Designing an antibody against an NTF2 fold immunity protein

The target is an NTF2 fold immunity protein from Bacteroidota, possibly a single domain of it: MSKKETLVNPNPEIDGYISNAETAIKIAEAVWLPIYGEGIYNKKPFKAELKDSIWVVEGTVSPDKLGGAPYLRIQKKDGKILEVTHFQ

The starting antibody Fv, with its heavy and light chains each numbered sequentially, is: VH: QVQLVESGGGVVQPGRSLRLSCAASGFTLSKYDMHWVRQAPGKGLEWVAIISLRRGRKYYADSVKGRFTISRDNSKNTLHLQMNSLRAEDTAIYYCARLTPTIRFDGVRYDDPVWGQGTTVTVSS VL: QSVLTQPPSVSEAPRQRVTISCSGSSSDFRNYNFNWYQQFPGKAPKLLIYYNKYRASGVSDRFSGSKSGTSASLAISGLQSEDEAYYYCAASSLDSPEIVFGGGTKLTVL

This is the structural model for those sequences.
């Protein structure tokens, strides 16, 4: 363990609380589950894309399966959930 | 102001065709799943068709499969229903609608469903 | 074949409470979310309840929804003459593009 790491310690307030796609996906699952039920896990993989400091998280619609996928937008900086819906 | 306005209804003989149109204003049609729902005189609501936002996947009620085609024109922000081989049982008011709820995180609202006023199709000899 | 069954009509006195049932025909409805619509003659439907229990924007708290298994219920308390309308349940899920509508219930306030 090195004390020299003080130069590069990231600041969560600068990087945002939702620092990576995996965290955004876990939050989305937690929000979707009480709304849509465990059927969301038929819509894997879940993908997150960062656009203008907003994580856009959605499930996958298979070409040969009926149904749609859940969708969520969340701010990277503070975790504010902007939108929850689904698409076919 | 979000609005849907249907047109193209009329009186036609069985076996003929009609094309319904639905003009959207205040929102972009291609960003939403869009539906047609019909209601026969004195009867309940019946789902007819959907066109999905992403790949434009199209699905139909069994009662209209093979006869009806849903489509959209993104440049004109309009939804269409081509109705072929019309039957007396297709007589109804036809609504276009945006029905998927969206919860916005301003805490109190989601995008409300949007229904048009409907356009009447009468199929009679 | 997926069917939602509603009573054709219900009636109750003003200021009382009425419940409108919506029964799913198969176990698949266990994974469905239910919406409720109000419709006056000559008008398009108006959303009252979505995702089983949430009130749509501007809907009075006299309206409430619930789901149990494959069935849903709409309750209306403090009945007013203005509540006379047709009420439709509708069900959907992530696994189907279809919306299933119930046959509708005419509410009369006596």
């Amino acid at each position: 363990m090195s004390k020299k790491e003080t130069l590069v310690n990231p600041n969560p307030e600068i990087d945002g609380y939702i620092s990576n796609a995996e965290t955004a996906i876990k939050i989305a699952e937690a929000v979707w589950l009480p709304i849509y039920g465990e059927g969301i896990y038929n819509k894997k993989p879940f993908k997150a894309e960062l656009k203008d400091s907003i994580w856009v998280v959605e499930g996958t619609v298979s070409p040969d399966k009926l149904g749609g996928a859940p969708y969520l937008r969340i701010q990277k900086k503070d975790g504010k959930i902007l939108e929850v819906t689904h698409f076919q | 102001q979000v609005q849907l306005v249907e047109s193209g209804g009329g009186v036609v003989q069985p076996g003929r065709s009609l094309r319904l149109s639905c003009a959207a204003s205040g929102f972009t049609l291609s960003k939403y799943d869009m539906h047609w729902v019909r209601q026969a005189p004195g009867k309940g609501l019946e789902w007819v068709a959907i066109i999905s936002l992403r790949r434009g996947r199209k699905y139909y009620a069994d009662s209209v499969k093979g006869r009806f085609t849903i489509s959209r024109d993104n440049s004109k922000n309009t939804l269409h229903l081509q109705m072929n081989s019309l039957r007396a049982e297709d007589t109804a008011i036809y609504y276009c609608a945006r029905l998927t709820p969206t919860i916005r995180f301003d805490g109190v609202r989601y995008d409300d469903p949007v229904w048009g006023q409907g356009t009447t199709v009468t199929v009679s000899s | 074949q997926s069917v939602l069954t509603q009573p054709p009509s219900v009636s109750e006195a003003p200021r009382q409470r009425v419940t409108i049932s919506c029964s799913g025909s198969s176990s698949d409805f266990r994974n469905y979310n239910f919406n409720w619509y109000q419709q006056f003659p000559g008008k398009a439907p108006k959303l009252l309840i979505y995702y089983n229990k949430y009130r749509a924007s501007g809907v009075s708290d006299r309206f409430s929804g619930s789901k149990s298994g494959t069935s849903a219920s709409l309750a209306i308390s403090g009945l007013q003459s203005e509540d006379e309308a047709y009420y439709y349940c509708a069900a959907s899920s992530l696994d189907s593009p279809e919306i299933v509508f119930g046959g509708g219930t005419k509410l009369t306030v006596l």

All the structures and outcomes here are computed predictions, and none comes from an experiment.

Does heavy F105M weaken or strengthen binding? In the starting design, our first reference, heavy F105 rests against target I81 and L82 and forms a backbone hydrogen bond with L82. Neither: predicted binding holds steady, and the reference stays. Methionine keeps only the contact with I81, which suggests that the aromatic ring is not essential.

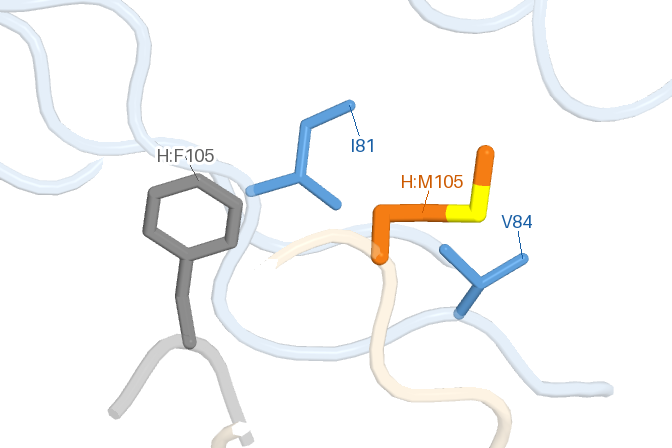
Heavy F105M near target I81 and V84, with the old binder overlaid on the new pose, the old side chain gray, the new one orange and target residues blue. Dashes in these pictures mark polar contacts in a single prediction; some don't hold up in repeat predictions, and the text doesn't count them.

Does light K53N favour binding or disfavour it? Light K53, in CDR-L2, has no lasting contact with the target. The prediction favours it, and this mutant becomes the reference. Asparagine makes no lasting contact either, so any benefit is probably indirect. Nearby, light N31 gains a hydrogen bond to the backbone of target E38, and light N33 trades its hydrogen bond to target I35 for packing.

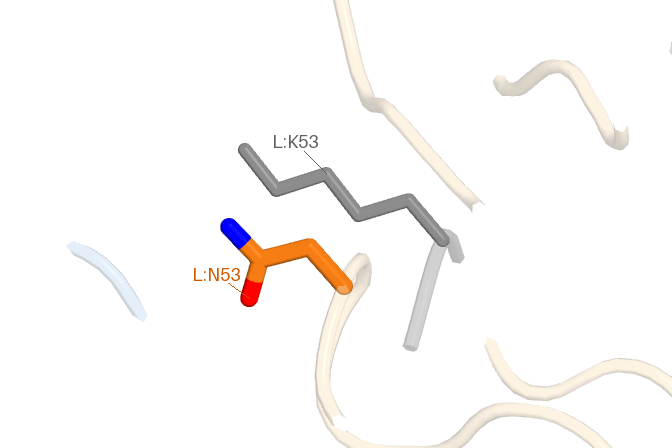
Light K53N, with no target residue close enough to be drawn.

How does heavy D33H + light D95E change affinity? Heavy D33 lies against target Q88 and hydrogen-bonds to its backbone, while light D95 forms a salt bridge with target K43. It lowers predicted affinity sharply and is not kept. The salt bridge survives, but heavy H33 turns to target H86, the pose shifts, and heavy I50 and R54 lose Q88. The histidine is the more obvious suspect, though the pair cannot be separated.

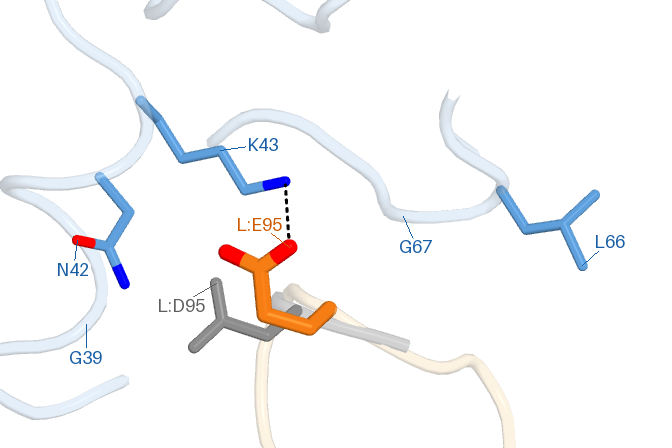
Light D95E with target G39, N42, K43, L66 and G67.

Is heavy I103W + light N52L affinity-enhancing, affinity-reducing or affinity-neutral? Heavy I103, in CDR-H3, touches target V84 and pairs with it backbone to backbone; light N52 hydrogen-bonds to the backbone of target P34. The pair is predicted to be strongly affinity-reducing and is dropped. Tryptophan retains the V84 contacts, while leucine exchanges the hydrogen bond for packing against target P34 and I35. Either the added bulk or the missing polar contact could be responsible.

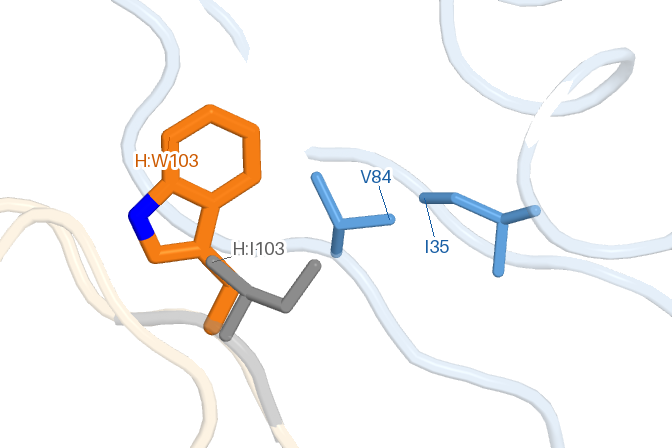
Heavy I103W with target I35 and V84.

Does light Y51F + light L94I weaken or strengthen binding? Light Y51 lies against target I35 and H86 and hydrogen-bonds to Y36 and H86. Light L94 nestles among target Y36, I40, K43, P70 and H86, with its backbone hydrogen-bonded to K43 and G68. The pair weakens predicted binding, so the reference stands. Phenylalanine still packs but lacks the hydroxyl for hydrogen bonding, and isoleucine gains target A69 while losing I40 and K43. Either loss might matter.

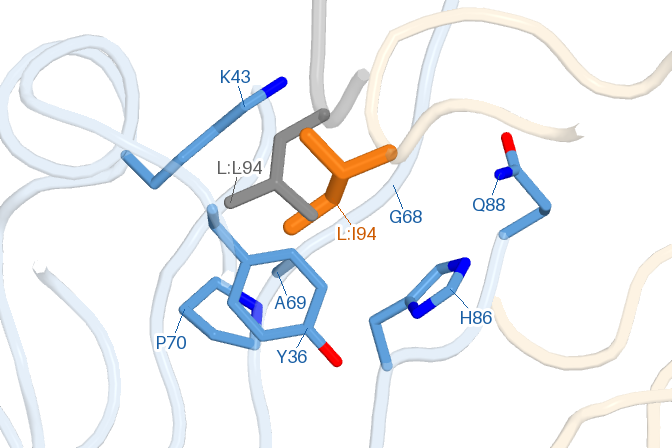
Light L94I with target Y36, K43, G68, A69, P70, H86 and Q88.

Does heavy T102E favour binding or disfavour it? Heavy T102 sits against target E83 and T85 and hydrogen-bonds to T85. The prediction disfavours it heavily, and it is discarded. No reliable pose emerges, so there are no new contacts to inspect. Plausibly, a longer, negative side chain is repelled by target E83, where a small neutral one fits.

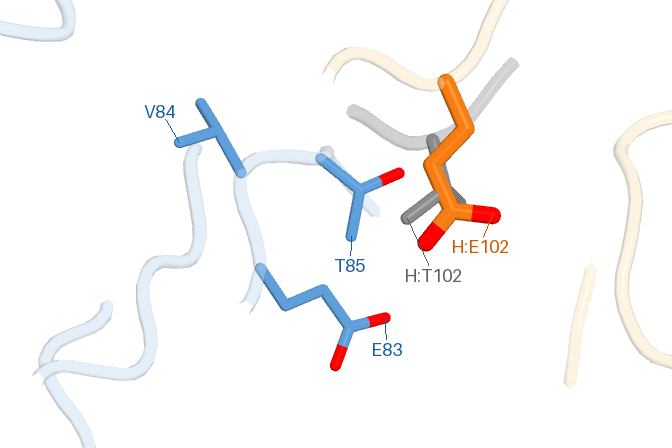
Heavy T102E with target E83, V84 and T85.

How does heavy S52V change affinity? Heavy S52, in CDR-H2, touches target Q88. Predicted affinity is about unchanged, as is our choice of reference. Valine also touches Q88, so the serine hydroxyl seems dispensable. Neighbouring contacts fade, including heavy I50 with Q88, at no evident cost.

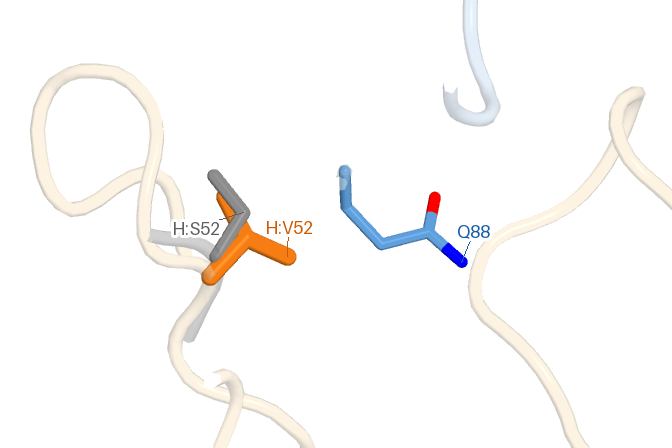
Heavy S52V with target Q88.

Is light L94I on its own affinity-enhancing, affinity-reducing or affinity-neutral? The reference leucine, in CDR-L3, reaches target Y36, I40, K43, P70 and H86. The substitution is computed to be strongly affinity-reducing and is set aside. Isoleucine again gains A69 but loses I40 and K43, including the hydrogen bond to K43. It is just as hydrophobic as leucine but branches nearer the backbone, so shape probably matters here. This substitution could account for the earlier pair's decline, although the contacts do not explain why it fares worse without light Y51F.

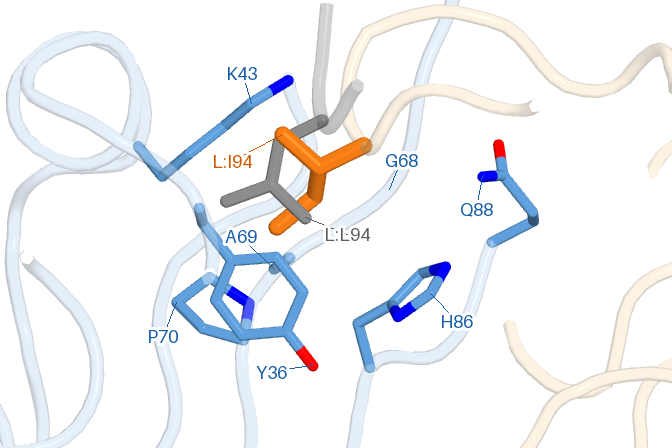
Light L94I with target Y36, K43, G68, A69, P70, H86 and Q88.

Does light S96L weaken or strengthen binding? Light S96 only grazes target G67 and Q88. Neither: modelled binding is steady, and the reference is retained. Leucine brushes the same residues and target L66, apparently without burying enough surface to help.

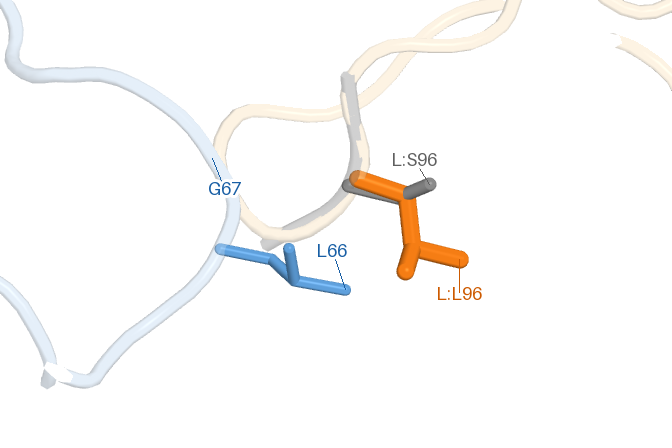
Light S96L with target L66 and G67.

Does heavy I103Y + light S96G favour binding or disfavour it? Heavy I103 has side-chain and backbone contacts with target V84, while light S96 skims target G67 and Q88. The pair is strongly disfavoured in the prediction and goes no further. Its pose is too uncertain to read. As with tryptophan, a large ring at heavy 103 accompanies a steep decline, hinting at limited room. Both mutants carry another substitution, however, and here glycine might loosen CDR-L3.

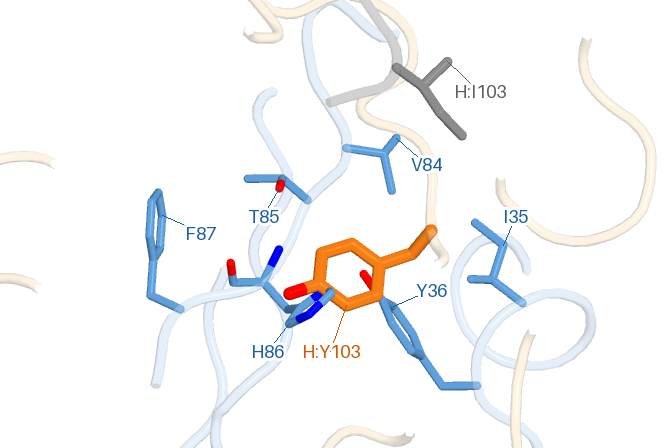
Heavy I103Y overlaid on the earlier design's pose, with target I35, Y36, V84, T85, H86 and F87.

How does light L94S change affinity? Light L94 combines packing around target Y36, I40 and P70 with backbone hydrogen bonds to target K43 and G68. It greatly lowers predicted affinity and is not adopted. Serine preserves those bonds and adds one to target H86, yet among the leucine's packing partners only H86 remains. A new polar contact seems a poor exchange for filling this largely hydrophobic pocket.

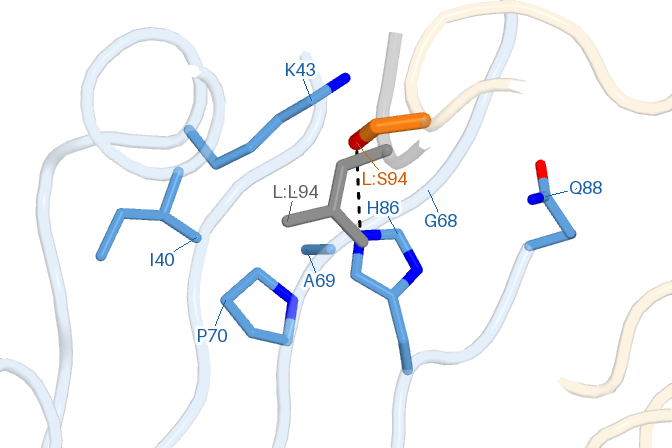
Light L94S with target I40, K43, G68, A69, P70, H86 and Q88.

Is heavy L53Y affinity-enhancing, affinity-reducing or affinity-neutral? Heavy L53 leans on target F87. The prediction is affinity-reducing, so leucine stays. Tyrosine still meets F87, but the adjacent heavy R54 loses its contacts with target F87 and Q88. The larger ring may nudge CDR-H2 out of place.

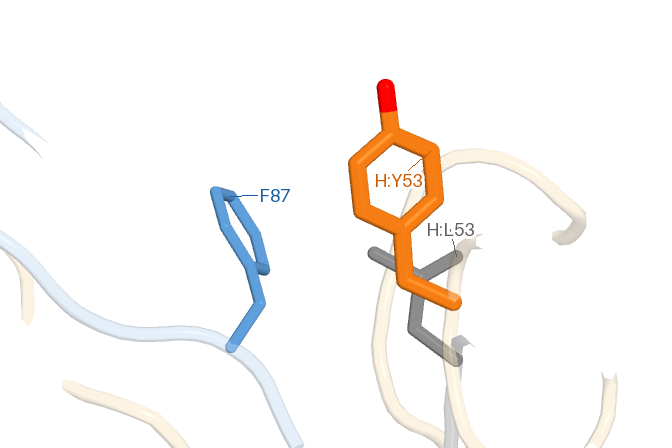
Heavy L53Y with target F87.

Does light N33P weaken or strengthen binding? Light N33, in CDR-L1, rests against target I35. It strengthens predicted binding, and the new reference carries it along with light K53N. Proline touches both I35 and Y36 of the target. Its compact, nonpolar ring probably suits this hydrophobic stretch of helix better than an amide does, and it may also stiffen the loop.

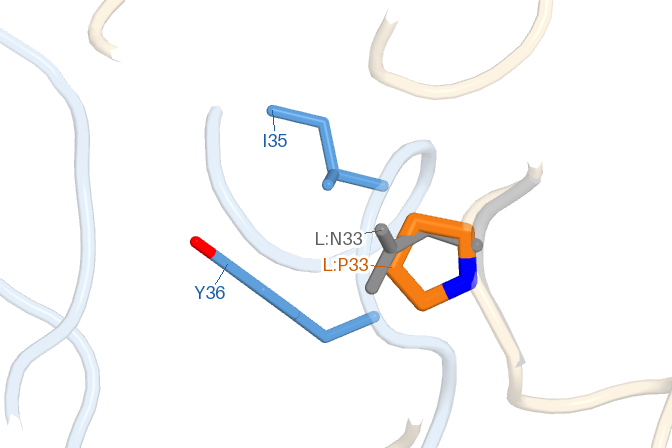
Light N33P with target I35 and Y36.

Does heavy D33S favour binding or disfavour it? Heavy D33, in CDR-H1, contacts target Q88 and hydrogen-bonds to its backbone. The prediction disfavours it, and aspartate stays. Serine hardly reaches Q88, the hydrogen bond disappears, and heavy I50 also loses Q88, although light S96 gains a backbone hydrogen bond to it. Together with the histidine mutant, this suggests that aspartate has the length and polarity to hold the end of the target chain.

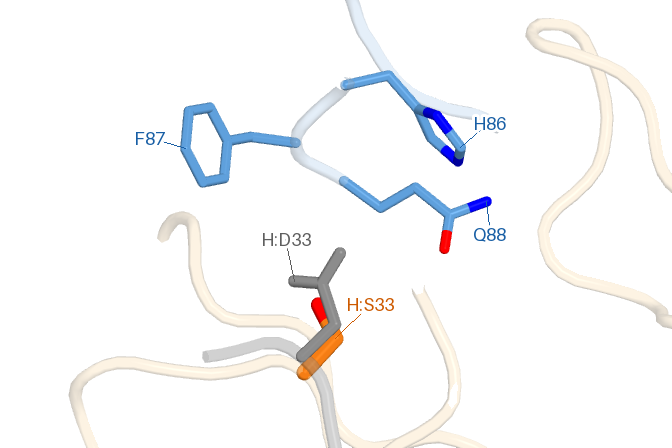
Heavy D33S with target H86, F87 and Q88.

How does heavy Y32H change affinity? Heavy Y32 makes no persistent contact with the target. Computed affinity stays about level, and the reference is kept. Histidine makes none either, consistent with a position outside the binding surface.

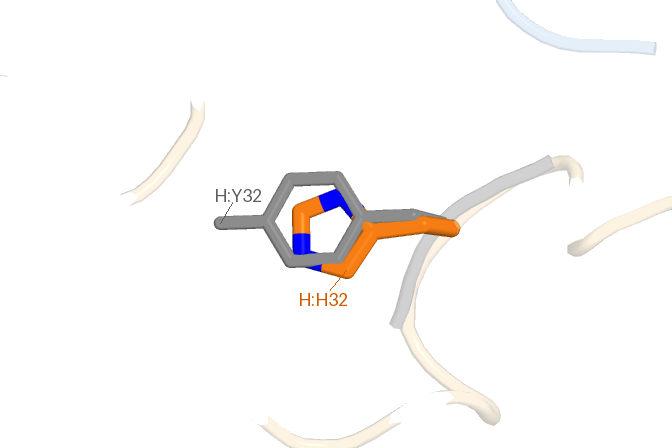
Heavy Y32H, with no target residue near enough to be drawn.

Is heavy D111H + light L94T affinity-enhancing, affinity-reducing or affinity-neutral? Heavy D111 lies near the similarly charged target E83, and light L94 fills the pocket around target Y36, I40 and P70. The pair is predicted to be strongly affinity-reducing and is dropped. No dependable pose is found. Threonine is small and polar like serine and branches early like isoleucine, so it is the likelier cause. Any benefit from removing the charge at heavy 111 remains unknown.

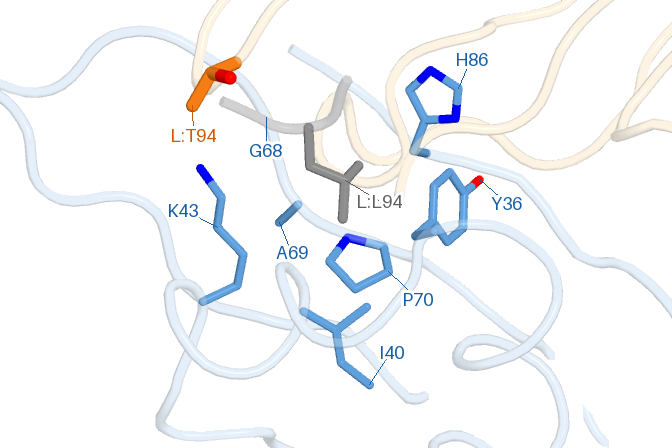
Light L94T overlaid on the earlier design's pose, with target Y36, I40, K43, G68, A69, P70 and H86.

Does heavy D33E + heavy I103P weaken or strengthen binding? Heavy D33 hydrogen-bonds to the backbone of target Q88, and heavy I103 touches target V84 and pairs with its backbone. The pair greatly weakens predicted binding and is not carried forward. The pose is unresolved. Proline lacks a backbone NH and could disrupt pairing with the target strand, while glutamate may be too long for aspartate's place. Neither effect is isolated.

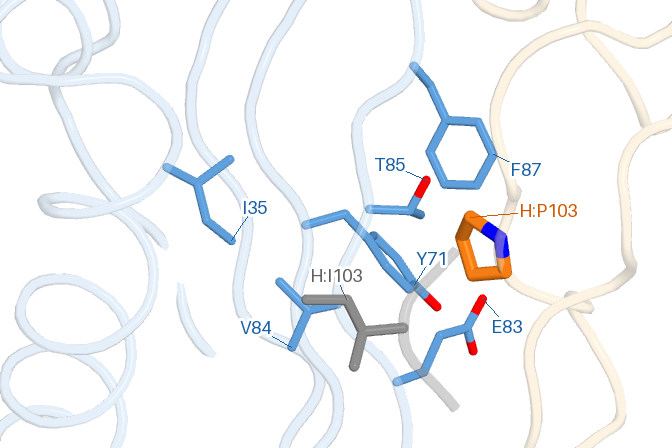
Heavy I103P overlaid on the earlier design's pose, with target I35, Y71, E83, V84, T85 and F87.

Does heavy F105G + heavy P113V favour binding or disfavour it? Heavy F105 touches target I81 and forms a backbone hydrogen bond with target L82; heavy P113 has no lasting target contact. The prediction favours the pair, which becomes the reference. Glycine keeps the backbone bond but gives up I81, valine stays clear of the target, and heavy T102 loses its hydrogen bond to target T85. These contacts do not explain the gain. CDR-H3 may settle more comfortably, but neither substitution can take the credit alone.

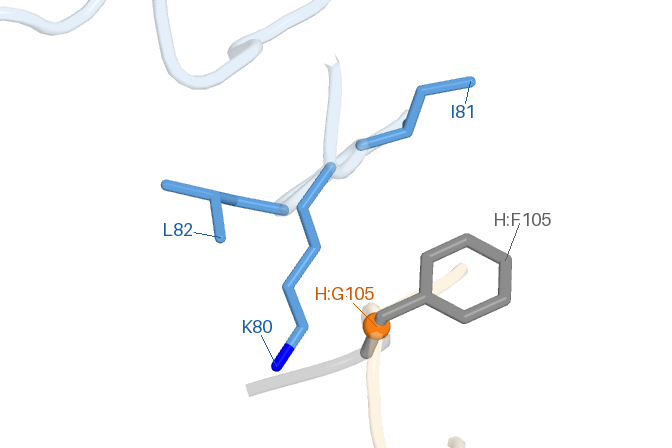
Heavy F105G with target K80, I81 and L82.

This mutant is the best design overall, with far better predicted binding than the start and a confidently modelled interface. It carries light K53N + light N33P + heavy F105G + heavy P113V: VH: QVQLVESGGGVVQPGRSLRLSCAASGFTLSKYDMHWVRQAPGKGLEWVAIISLRRGRKYYADSVKGRFTISRDNSKNTLHLQMNSLRAEDTAIYYCARLTPTIRGDGVRYDDVVWGQGTTVTVSS VL: QSVLTQPPSVSEAPRQRVTISCSGSSSDFRNYPFNWYQQFPGKAPKLLIYYNNYRASGVSDRFSGSKSGTSASLAISGLQSEDEAYYYCAASSLDSPEIVFGGGTKLTVL

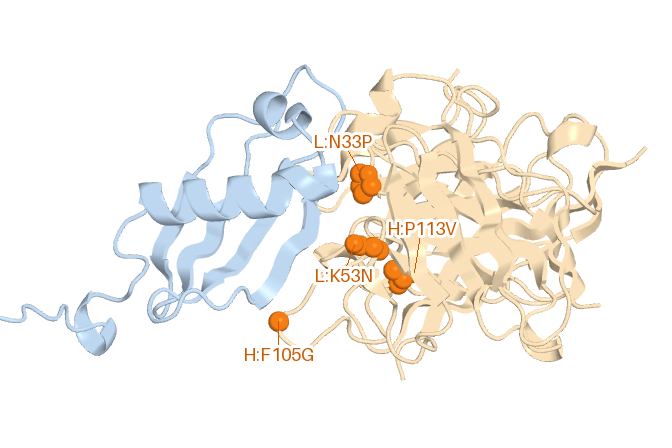
The whole final complex, with the target pale blue, the binder pale orange and the side chains that differ from the start as orange spheres.

What does this target want from a binder? The predictions favour leucine at light 94, filling the pocket of target Y36, I40, K43, P70 and H86. Around it, they favour proline at light 33 against target I35 and Y36. The best design also retains light Y51 against target I35 and H86 and the salt bridge from light D95 to target K43, though neither is tested alone.

Along the target strand from L82 to F87, the predictions favour keeping the backbone hydrogen bonds of CDR-H3, with small, neutral T102 and aliphatic I103 on the heavy chain and heavy R104 paired with target E83. Heavy 105 needs no large side chain. At the target's tail, they favour aspartate at heavy 33 for Q88 and leucine at heavy 53 for F87. Heavy 32, heavy 52 and light 96 each tolerate a change, and the gain from light K53N shows that positions without direct contact can still matter.

The predictions argue against small polar or early-branching residues at light 94, glutamate at heavy 102, serine at heavy 33 and tyrosine at heavy 53. Large rings or proline at heavy 103 also look risky, though that evidence comes only from paired substitutions.